# Tuning a minibinder against an NADPH-quinone reductase

The starting design was a 71-residue minibinder that rested a helix and a strand against an NADPH-quinone reductase sequence, possibly a single domain, from the Terrabacteria group.

Target sequence: MKTTIFLFHPNLATSRVNKALSKAAEDAGIHVRDIYEQYPDGKIDVAHEQKILSDVERIVFQFPMYWYSTPSLMKEWLDRVLEYGWAYGSNGNALHGKKVILAVTQGSGAQDYTKEGRF

Starting binder sequence: QLLEQFKEVVKEVMRGFKGVVRGKAKARWRNENGDILFEAEFELDEDVTEEEFEELEEEFDEEIEELEENQ

Backbone model:
């Protein structure tokens, strides 16, 4: 089954778990795409992402969990790449039949300074 | 609390897939050591109404609560 991992980690160097998961996937021949590295300016190439999604049977979203939410680039990626008329809407069936896995890790290294640092 | 955060994050992402992905979706949560703390599977269908999707979210919430109680 052809699988691609879409990794959304703002600073992968600080996450031993996410690095290990990515390394294990690459050693198993699974393509890992580091989206923060691919788009450091946040300018997502929608057509490129859609082509990759079309070519795989299983999609893995790997990301750290932050305060009740996902990383900000992941939100933008989903909003832009899962486009009306392609991913949903009357002709939007591009991802039908594909399997999705959310590989969520505990996020600890990207806390906002406005959060309670001690709790 | 972490389990509650995980629950809300998964529901947010899965709501974004309503009508987009038709098939099975799986959510897997790992701690900082890489251990799998929780795993759940969703059946996503393009024809699911908003009400039906909310029922799936409630079932997911119940599964999470049951797992937390059983440790």
């Amino acid at each position: 089954m052809k699988t691609t991992i879409f990794l959304f980690h703002p600073n992968l160097a600080t996450s031993r778990v996410n690095k290990a998961l990515s390394k294990a996937a690459e050693d198993a021949g699974i393509h890992v795409r580091d989206i923060y590295e691919q788009y450091p300016d946040g300018k997502i190439d929608v057509a490129h992402e859609q082509k990759i999604l079309s070519d795989v049977e299983r999609i893995v979203f790997q990301f750290p969990m932050y305060w009740y939410s996902t990383p900000s680039l992941m939100k933008e990626w989903l909003d832009r790449v899962l486009e009306y008329g392609w991913a949903y809407g009357s002709n939007g069936n591009a991802l039908h039949g594909k399997k999705v896995i959310l590989a969520v890790t505990q996020g600890s290294g990207a806390q906002d300074y406005t959060k309670e640092g001690r709790f | 609390q972490l389990l509650e955060q995980f629950k809300e994050v998964v529901k947010e992402v899965m709501r974004g897939f309503k009508g987009v992905v038709r098939g099975k979706a799986k959510a897997r949560w790992r701690n900082e050591n890489g251990d799998i703390l929780f795993e759940a599977e969703f059946e996503l269908d393009e024809d699911v109404t908003e009400e039906e999707f909310e029922e799936l979210e409630e079932e997911f919430d119940e599964e999470i609560e049951e797992l937390e109680e059983n440790q």

The binder's first strand paired with target V100 to Q106 through backbone hydrogen bonds. Its first helix covered a largely hydrophobic surface that included target F61, F63, M65, Y68 and L102, and the connecting loop lay against target L95, H96 and G97.

All structures described here, and all gains, losses and neutral effects, were computed estimates rather than measurements. Each step mutated the working design, meaning the best design up to that point.

## Step 1: Q5F

Binder Q5, in the helix, lay against target M65, W67 and Y68 and hydrogen-bonded to the Y68 backbone. With Q5F, predicted affinity showed no real departure from the working design, and the mutation was not kept.

Phenylalanine touched the same residues without the hydrogen bond. The pose shifted, costing binder F6 and V20 some contacts, so any benefit of the ring may have been offset.

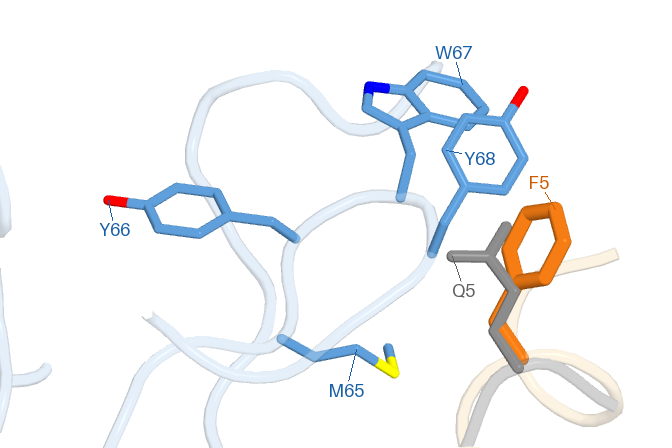
Q5F beside target M65, W67 and Y68, with the old side chain gray, the new one orange and target residues blue. These views use one predicted model apiece and draw its polar contacts as dashes; only those that persist from model to model count as bonds in the text.

## Step 2: Q5W, G19Y and E32H

Binder Q5 touched target M65, W67 and Y68. In the binder's loops, G19 grazed target A87, Y88, G92 and H96, and E32 met target Q106. Introduced into the working design, the three mutations impaired predicted binding and were dropped.

The variant could not be placed reliably. Added bulk or the loss of a flexible glycine may have hurt, but no mutation was isolated.

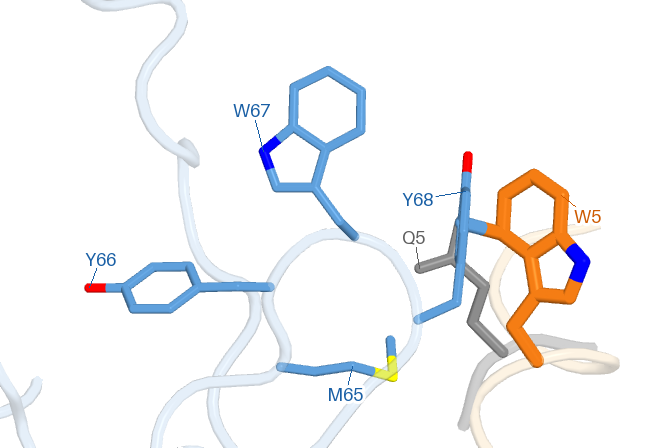
Q5W beside target M65, Y66, W67 and Y68.

## Step 3: Q1I, E8V and E46K

Binder Q1 brushed target Y68, E8 rested on that same ring, and E46 met target H96. Assessed against the target, the triple variant showed a loss in predicted affinity and was set aside.

Its pose was uncertain, so contacts offered no explanation. Valine's poor fit to helices and the charge reversal at position 46 were both possible causes.

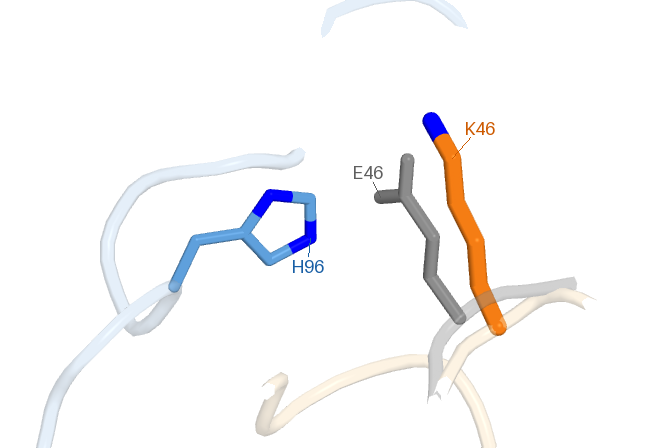
E46K beside target H96.

## Step 4: Q5W, V21D and E46T

Binder Q5 touched target M65, W67 and Y68, while loop residues V21 and E46 met target V100 and H96, respectively. For this combination, the computed binding verdict was unfavorable, and the working design stood.

No dependable pose emerged. Aspartate beside a hydrophobic valine could carry a desolvation cost, although the other mutations may have contributed.

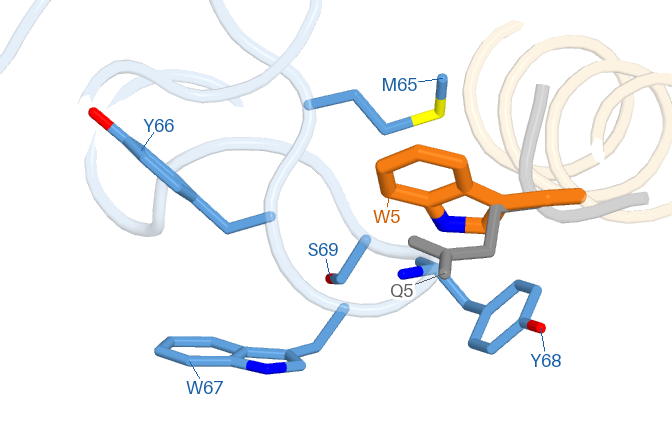
Q5W with target M65 through S69.

## Step 5: M14F

Binder M14, in the helix, leaned on target L102. The affinity estimate for M14F was about level with the working design, so methionine stayed.

Phenylalanine also met target L102, while binder F17 lost touch with target L78. The ring reached no new partner, which may explain why it added nothing.

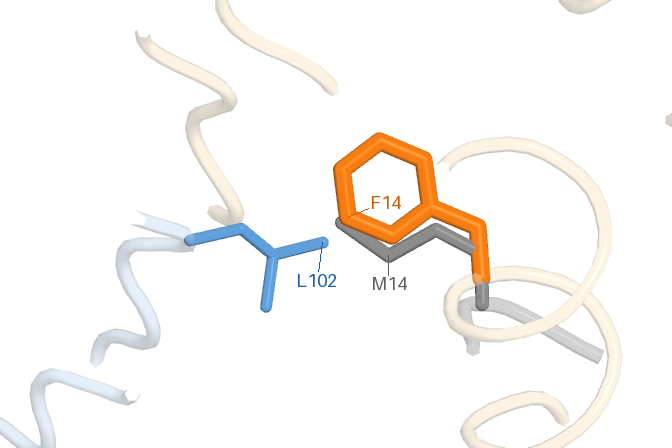
M14F beside target L102.

## Step 6: E8A

Binder E8 lay along target Y68 from the helix. Swapped into the working design, E8A did not appreciably alter predicted binding and was not retained.

Alanine still touched target Y68, though binder F17 lost its contact with target L78. The carboxylate at position 8 therefore appeared dispensable.

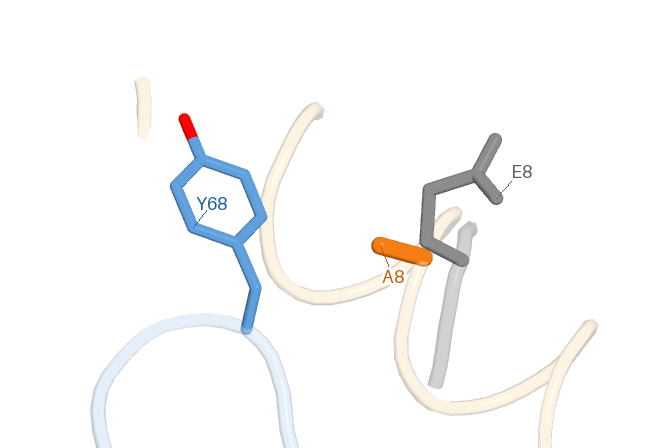
E8A beside target Y68.

## Step 7: E4I and V21H

Binder E4, in the helix, contacted target Y68, and V21, in the loop, contacted target V100. The double variant lost modelled affinity and was discarded.

Its placement was unreliable. As in step 4, a more polar residue at position 21 may have suited the hydrophobic surface poorly, but E4I could not be excluded.

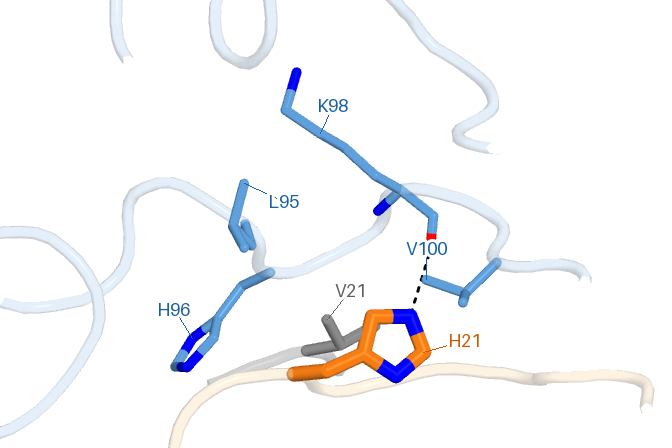
V21H among target L95, H96, K98 and V100.

## Step 8: V10L and R30L

Binder V10, in the helix, only skimmed target L102. Strand residue R30 touched target L21 and shared backbone hydrogen bonds with target V104 and Q106. The predicted effect on binding was neutral, and neither mutation was kept.

Binder L10 remained marginal, while L30 preserved the old contacts and added target T105. Elsewhere, binder E12 gained a hydrogen bond to target S69 and a salt bridge to target K75, and F17 replaced M14 against target L102. Backbone pairing needs no particular side chain, which probably explained the tolerance at position 30.

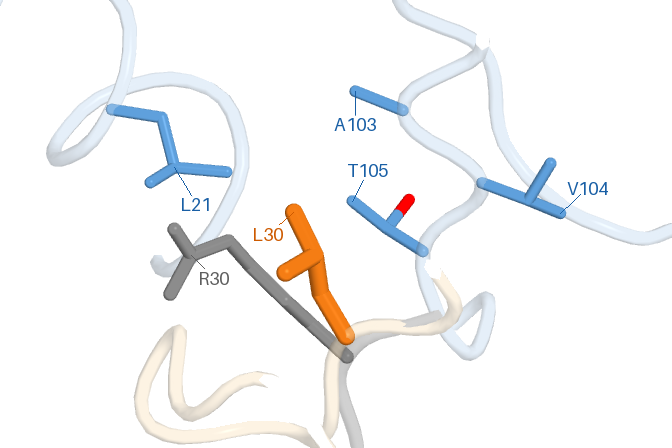
R30L with target L21, A103, V104 and T105.

## Step 9: E4I, F17E and K24H

Binder E4 touched target Y68, F17 nestled among target F61, L78, L82 and V100, and the K24 backbone paired with target V100. Predicted affinity declined from the working design, and the mutations were rejected.

No trustworthy pose was found. Placing glutamate in a hydrophobic pocket was a plausible cause, though it was not tested alone.

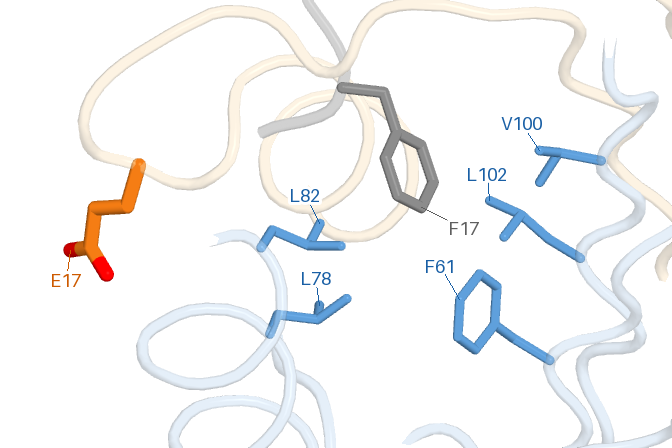
F17E, overlaid on the earlier pose, among target F61, L78, L82, V100 and L102.

## Step 10: E32M

Binder E32, in the loop after the strand, rested against target Q106. Substituting methionine left predicted binding essentially unaltered, so glutamate remained.

Methionine made the same contact, suggesting that this edge of the interface cared little about charge.

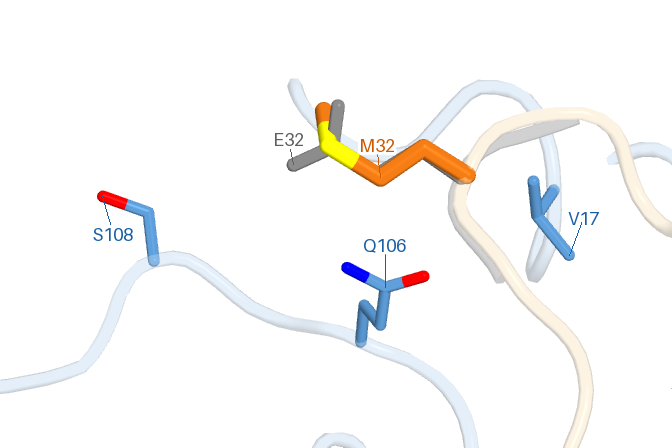
E32M near target V17, Q106 and S108.

## Step 11: K26T

Binder K26, in the strand, made backbone hydrogen bonds with target V100 and L102. Variant K26T showed a gain in predicted affinity and became the working design.

Threonine kept both bonds and added side-chain contact with target I101. Binder E12 gained a hydrogen bond to target S69, and F17 traded target L78 for L102. Beta-branched residues favor strands, so threonine may have steadied the pairing as well as improving the packing.

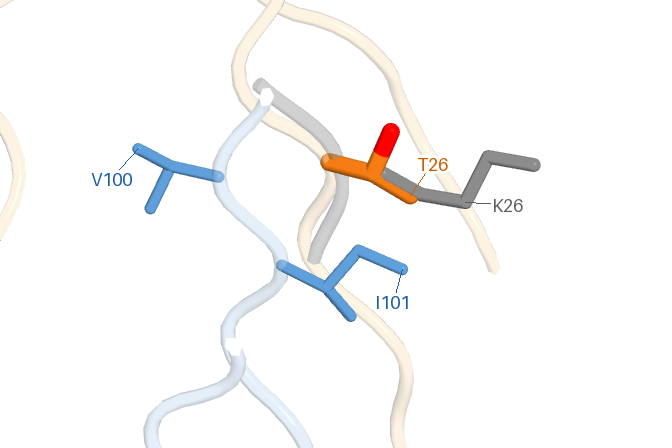
K26T beside target V100 and I101.

## Step 12: L2N and Q5L

Early in the binder helix, L2 touched target Q106, and Q5 now rested only on target Y68. For L2N with Q5L, the computed binding verdict was neutral, and neither was adopted.

Binder L5 reached target M65, W67 and Y68, and W29 gained target V104. However, N2 only grazed target M65 and Q106, binder E4 and E8 left target Y68, and E12 lost its bond to target S69. Gains and losses may have cancelled.

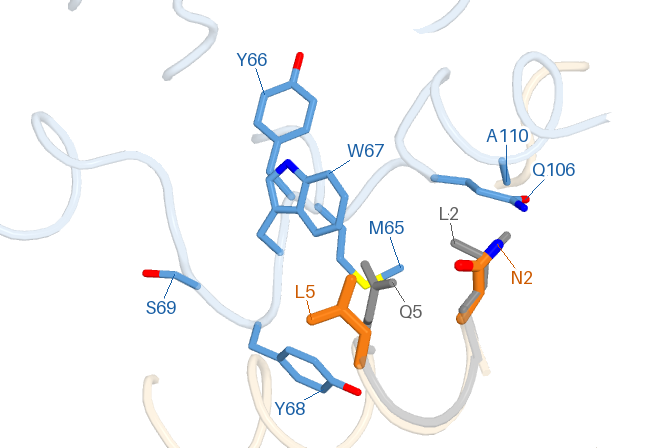
Q5L and L2N with target M65, W67, Y68 and Q106.

## Step 13: G19P

Binder G19, in the connecting loop, made only glancing contact with target A87, Y88 and H96. With G19P, predicted affinity fell far below the working design, so glycine stayed.

The variant had no reliable pose. Proline restricts the backbone and lacks an amide hydrogen, so it probably disrupted the turn between helix and strand.

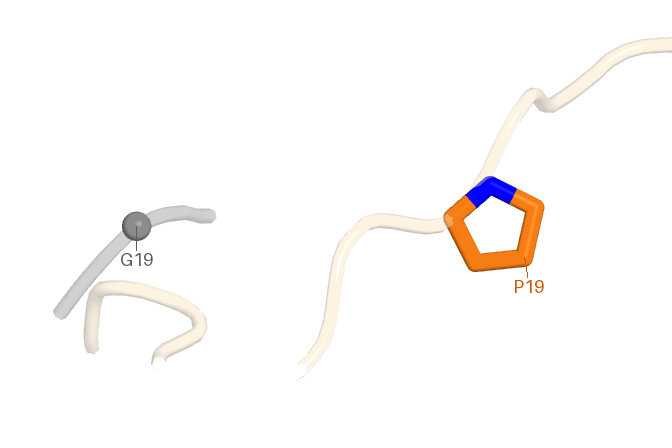
G19P overlaid on the earlier pose, with no target residue near enough to be drawn.

## Step 14: V21P and T26K

Binder V21 touched target V100, while T26 paired with target V100 and L102 and contacted I101. Together, the mutations severely impaired predicted binding and were dropped.

New contacts could not be assigned. Reversing step 11 presumably cost something, and the size of the loss suggested that proline also distorted the loop.

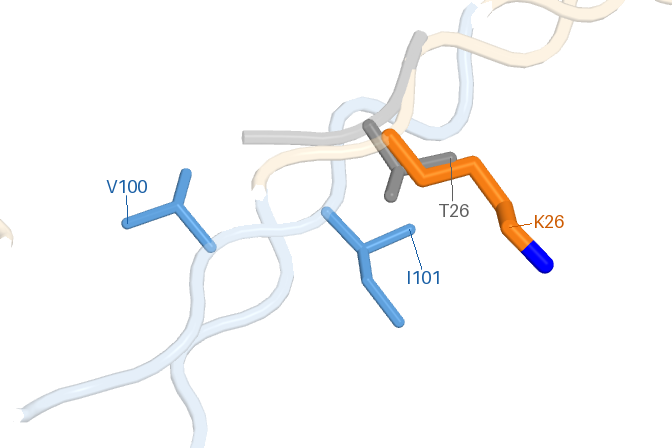
T26K beside target V100 and I101.

## Step 15: V10M

Binder V10, in the helix, had no consistent contact with the target at this stage. Variant V10M lost predicted affinity and was not kept.

The pose was uncertain, and contacts did not explain the result. Leucine had been tolerated here in step 8, so extra size alone seemed an insufficient reason.

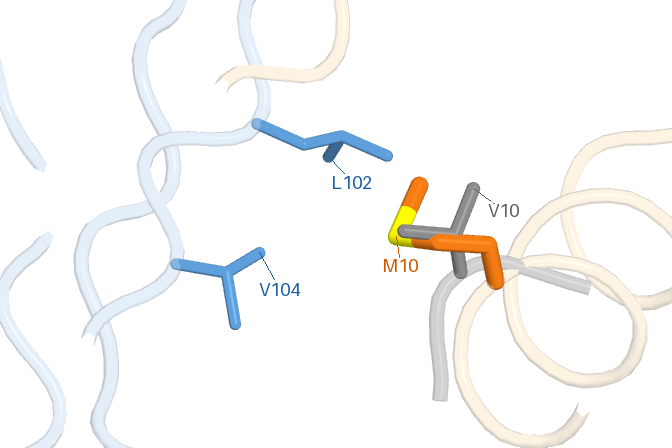
V10M near target L102 and V104.

## Step 16: L2P, F17L and R22G

Binder L2 touched target Q106, and F17 sat among target F61, L82, V100 and L102. Loop residue R22 lay against target H96 and shared a backbone hydrogen bond with target G97. The predicted binding verdict was strongly favorable, and all three mutations entered the working design.

Binder P2 met target Y113, whereas L17 and G22 made only light contacts at their old sites. Elsewhere, binder Q5, A27 and R28 gained target M65, L102 and I101, respectively. A smaller hydrophobic residue and a more flexible loop may have let the binder seat better, and proline can suit the start of a helix, but their contributions were not separated.

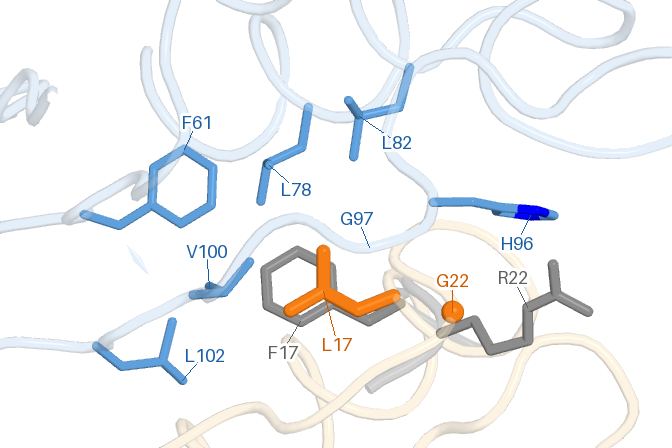
F17L and R22G with target F61, L82, H96, G97 and V100.

## Step 17: Q1N and V21K

Binder Q1 brushed target Y68, and V21 still rested on target V100. With Q1N and V21K, estimated affinity declined sharply from the working design, and both were rejected.

Binder N1 remained peripheral. K21 left target V100 for H96 and a backbone bond to G97, while binder V20 lost target A87 and Y88, and M14 lost target L102. New contacts from binder W29 to target V104 and from E32 to target G109 apparently did not compensate. Disturbed hydrophobic packing around the loop was the likely cause, although V21K was not isolated.

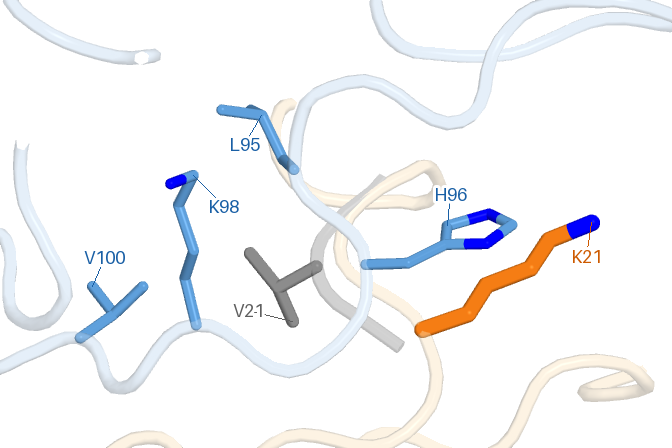
V21K among target L95, H96, K98 and V100.

## Step 18: Q5M and A25L

Binder Q5 contacted target M65, W67 and Y68, while strand residue A25 scarcely reached target V100. Swapped into the working design, the pair boosted predicted binding and was kept.

Binder M5 held the same partners, and L25 settled against target V100 and L102. Binder W29 gained target V104, while M14 and R28 lost target L102 and I101, respectively. Leucine plausibly filled space that alanine had left open. Methionine's share was unclear, since other hydrophobic residues at position 5 had brought no net gain.

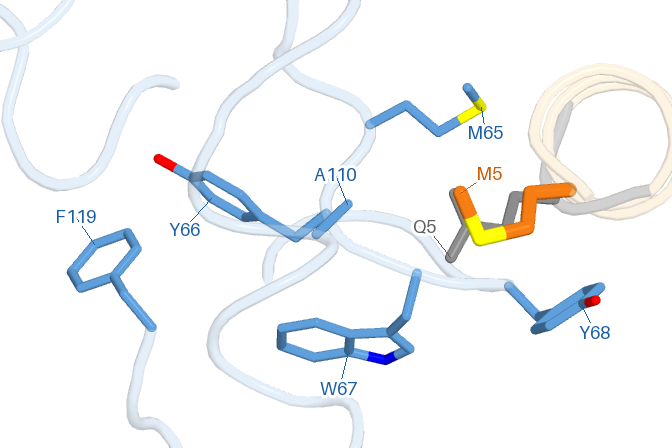
Q5M with target M65, W67, Y68, A110 and F119.

## The final design and what the target favors

The best design carried L2P, Q5M, F17L, R22G, A25L and K26T. It had a confidently modelled interface and was predicted to bind far better than the starting design.

Final binder sequence: QPLEMFKEVVKEVMRGLKGVVGGKLTARWRNENGDILFEAEFELDEDVTEEEFEELEEEFDEEIEELEENQ

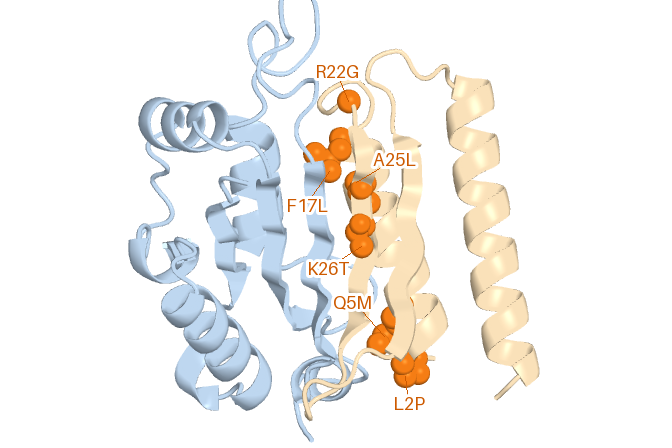
The final complex, with the target pale blue, the binder pale orange and side chains that differ from the start as orange spheres.

The predictions favored a binder strand whose positions 24, 26, 28 and 30 paired through the backbone with target V100 to Q106. Threonine at 26 was the only improvement shown in isolation. Leucine at 25 and tryptophan at 29 supplied hydrophobic cover along the target strand.

In the binder helix, the favored arrangement set nonpolar M5, F6 and V9 against the patch around target M65 and Y68, V13 against target L102, and L17 against target F61. Binder E12 added hydrogen bonds to target S69 and T70. The connecting loop did best with glycines at 19 and 22 flanking valines at 20 and 21.

The predictions argued against proline at binder position 19 and methionine at 10. Less directly, because those mutations came in combinations, they disfavored glutamate at 17, tryptophan at 5, and charged, polar or proline replacements for V21.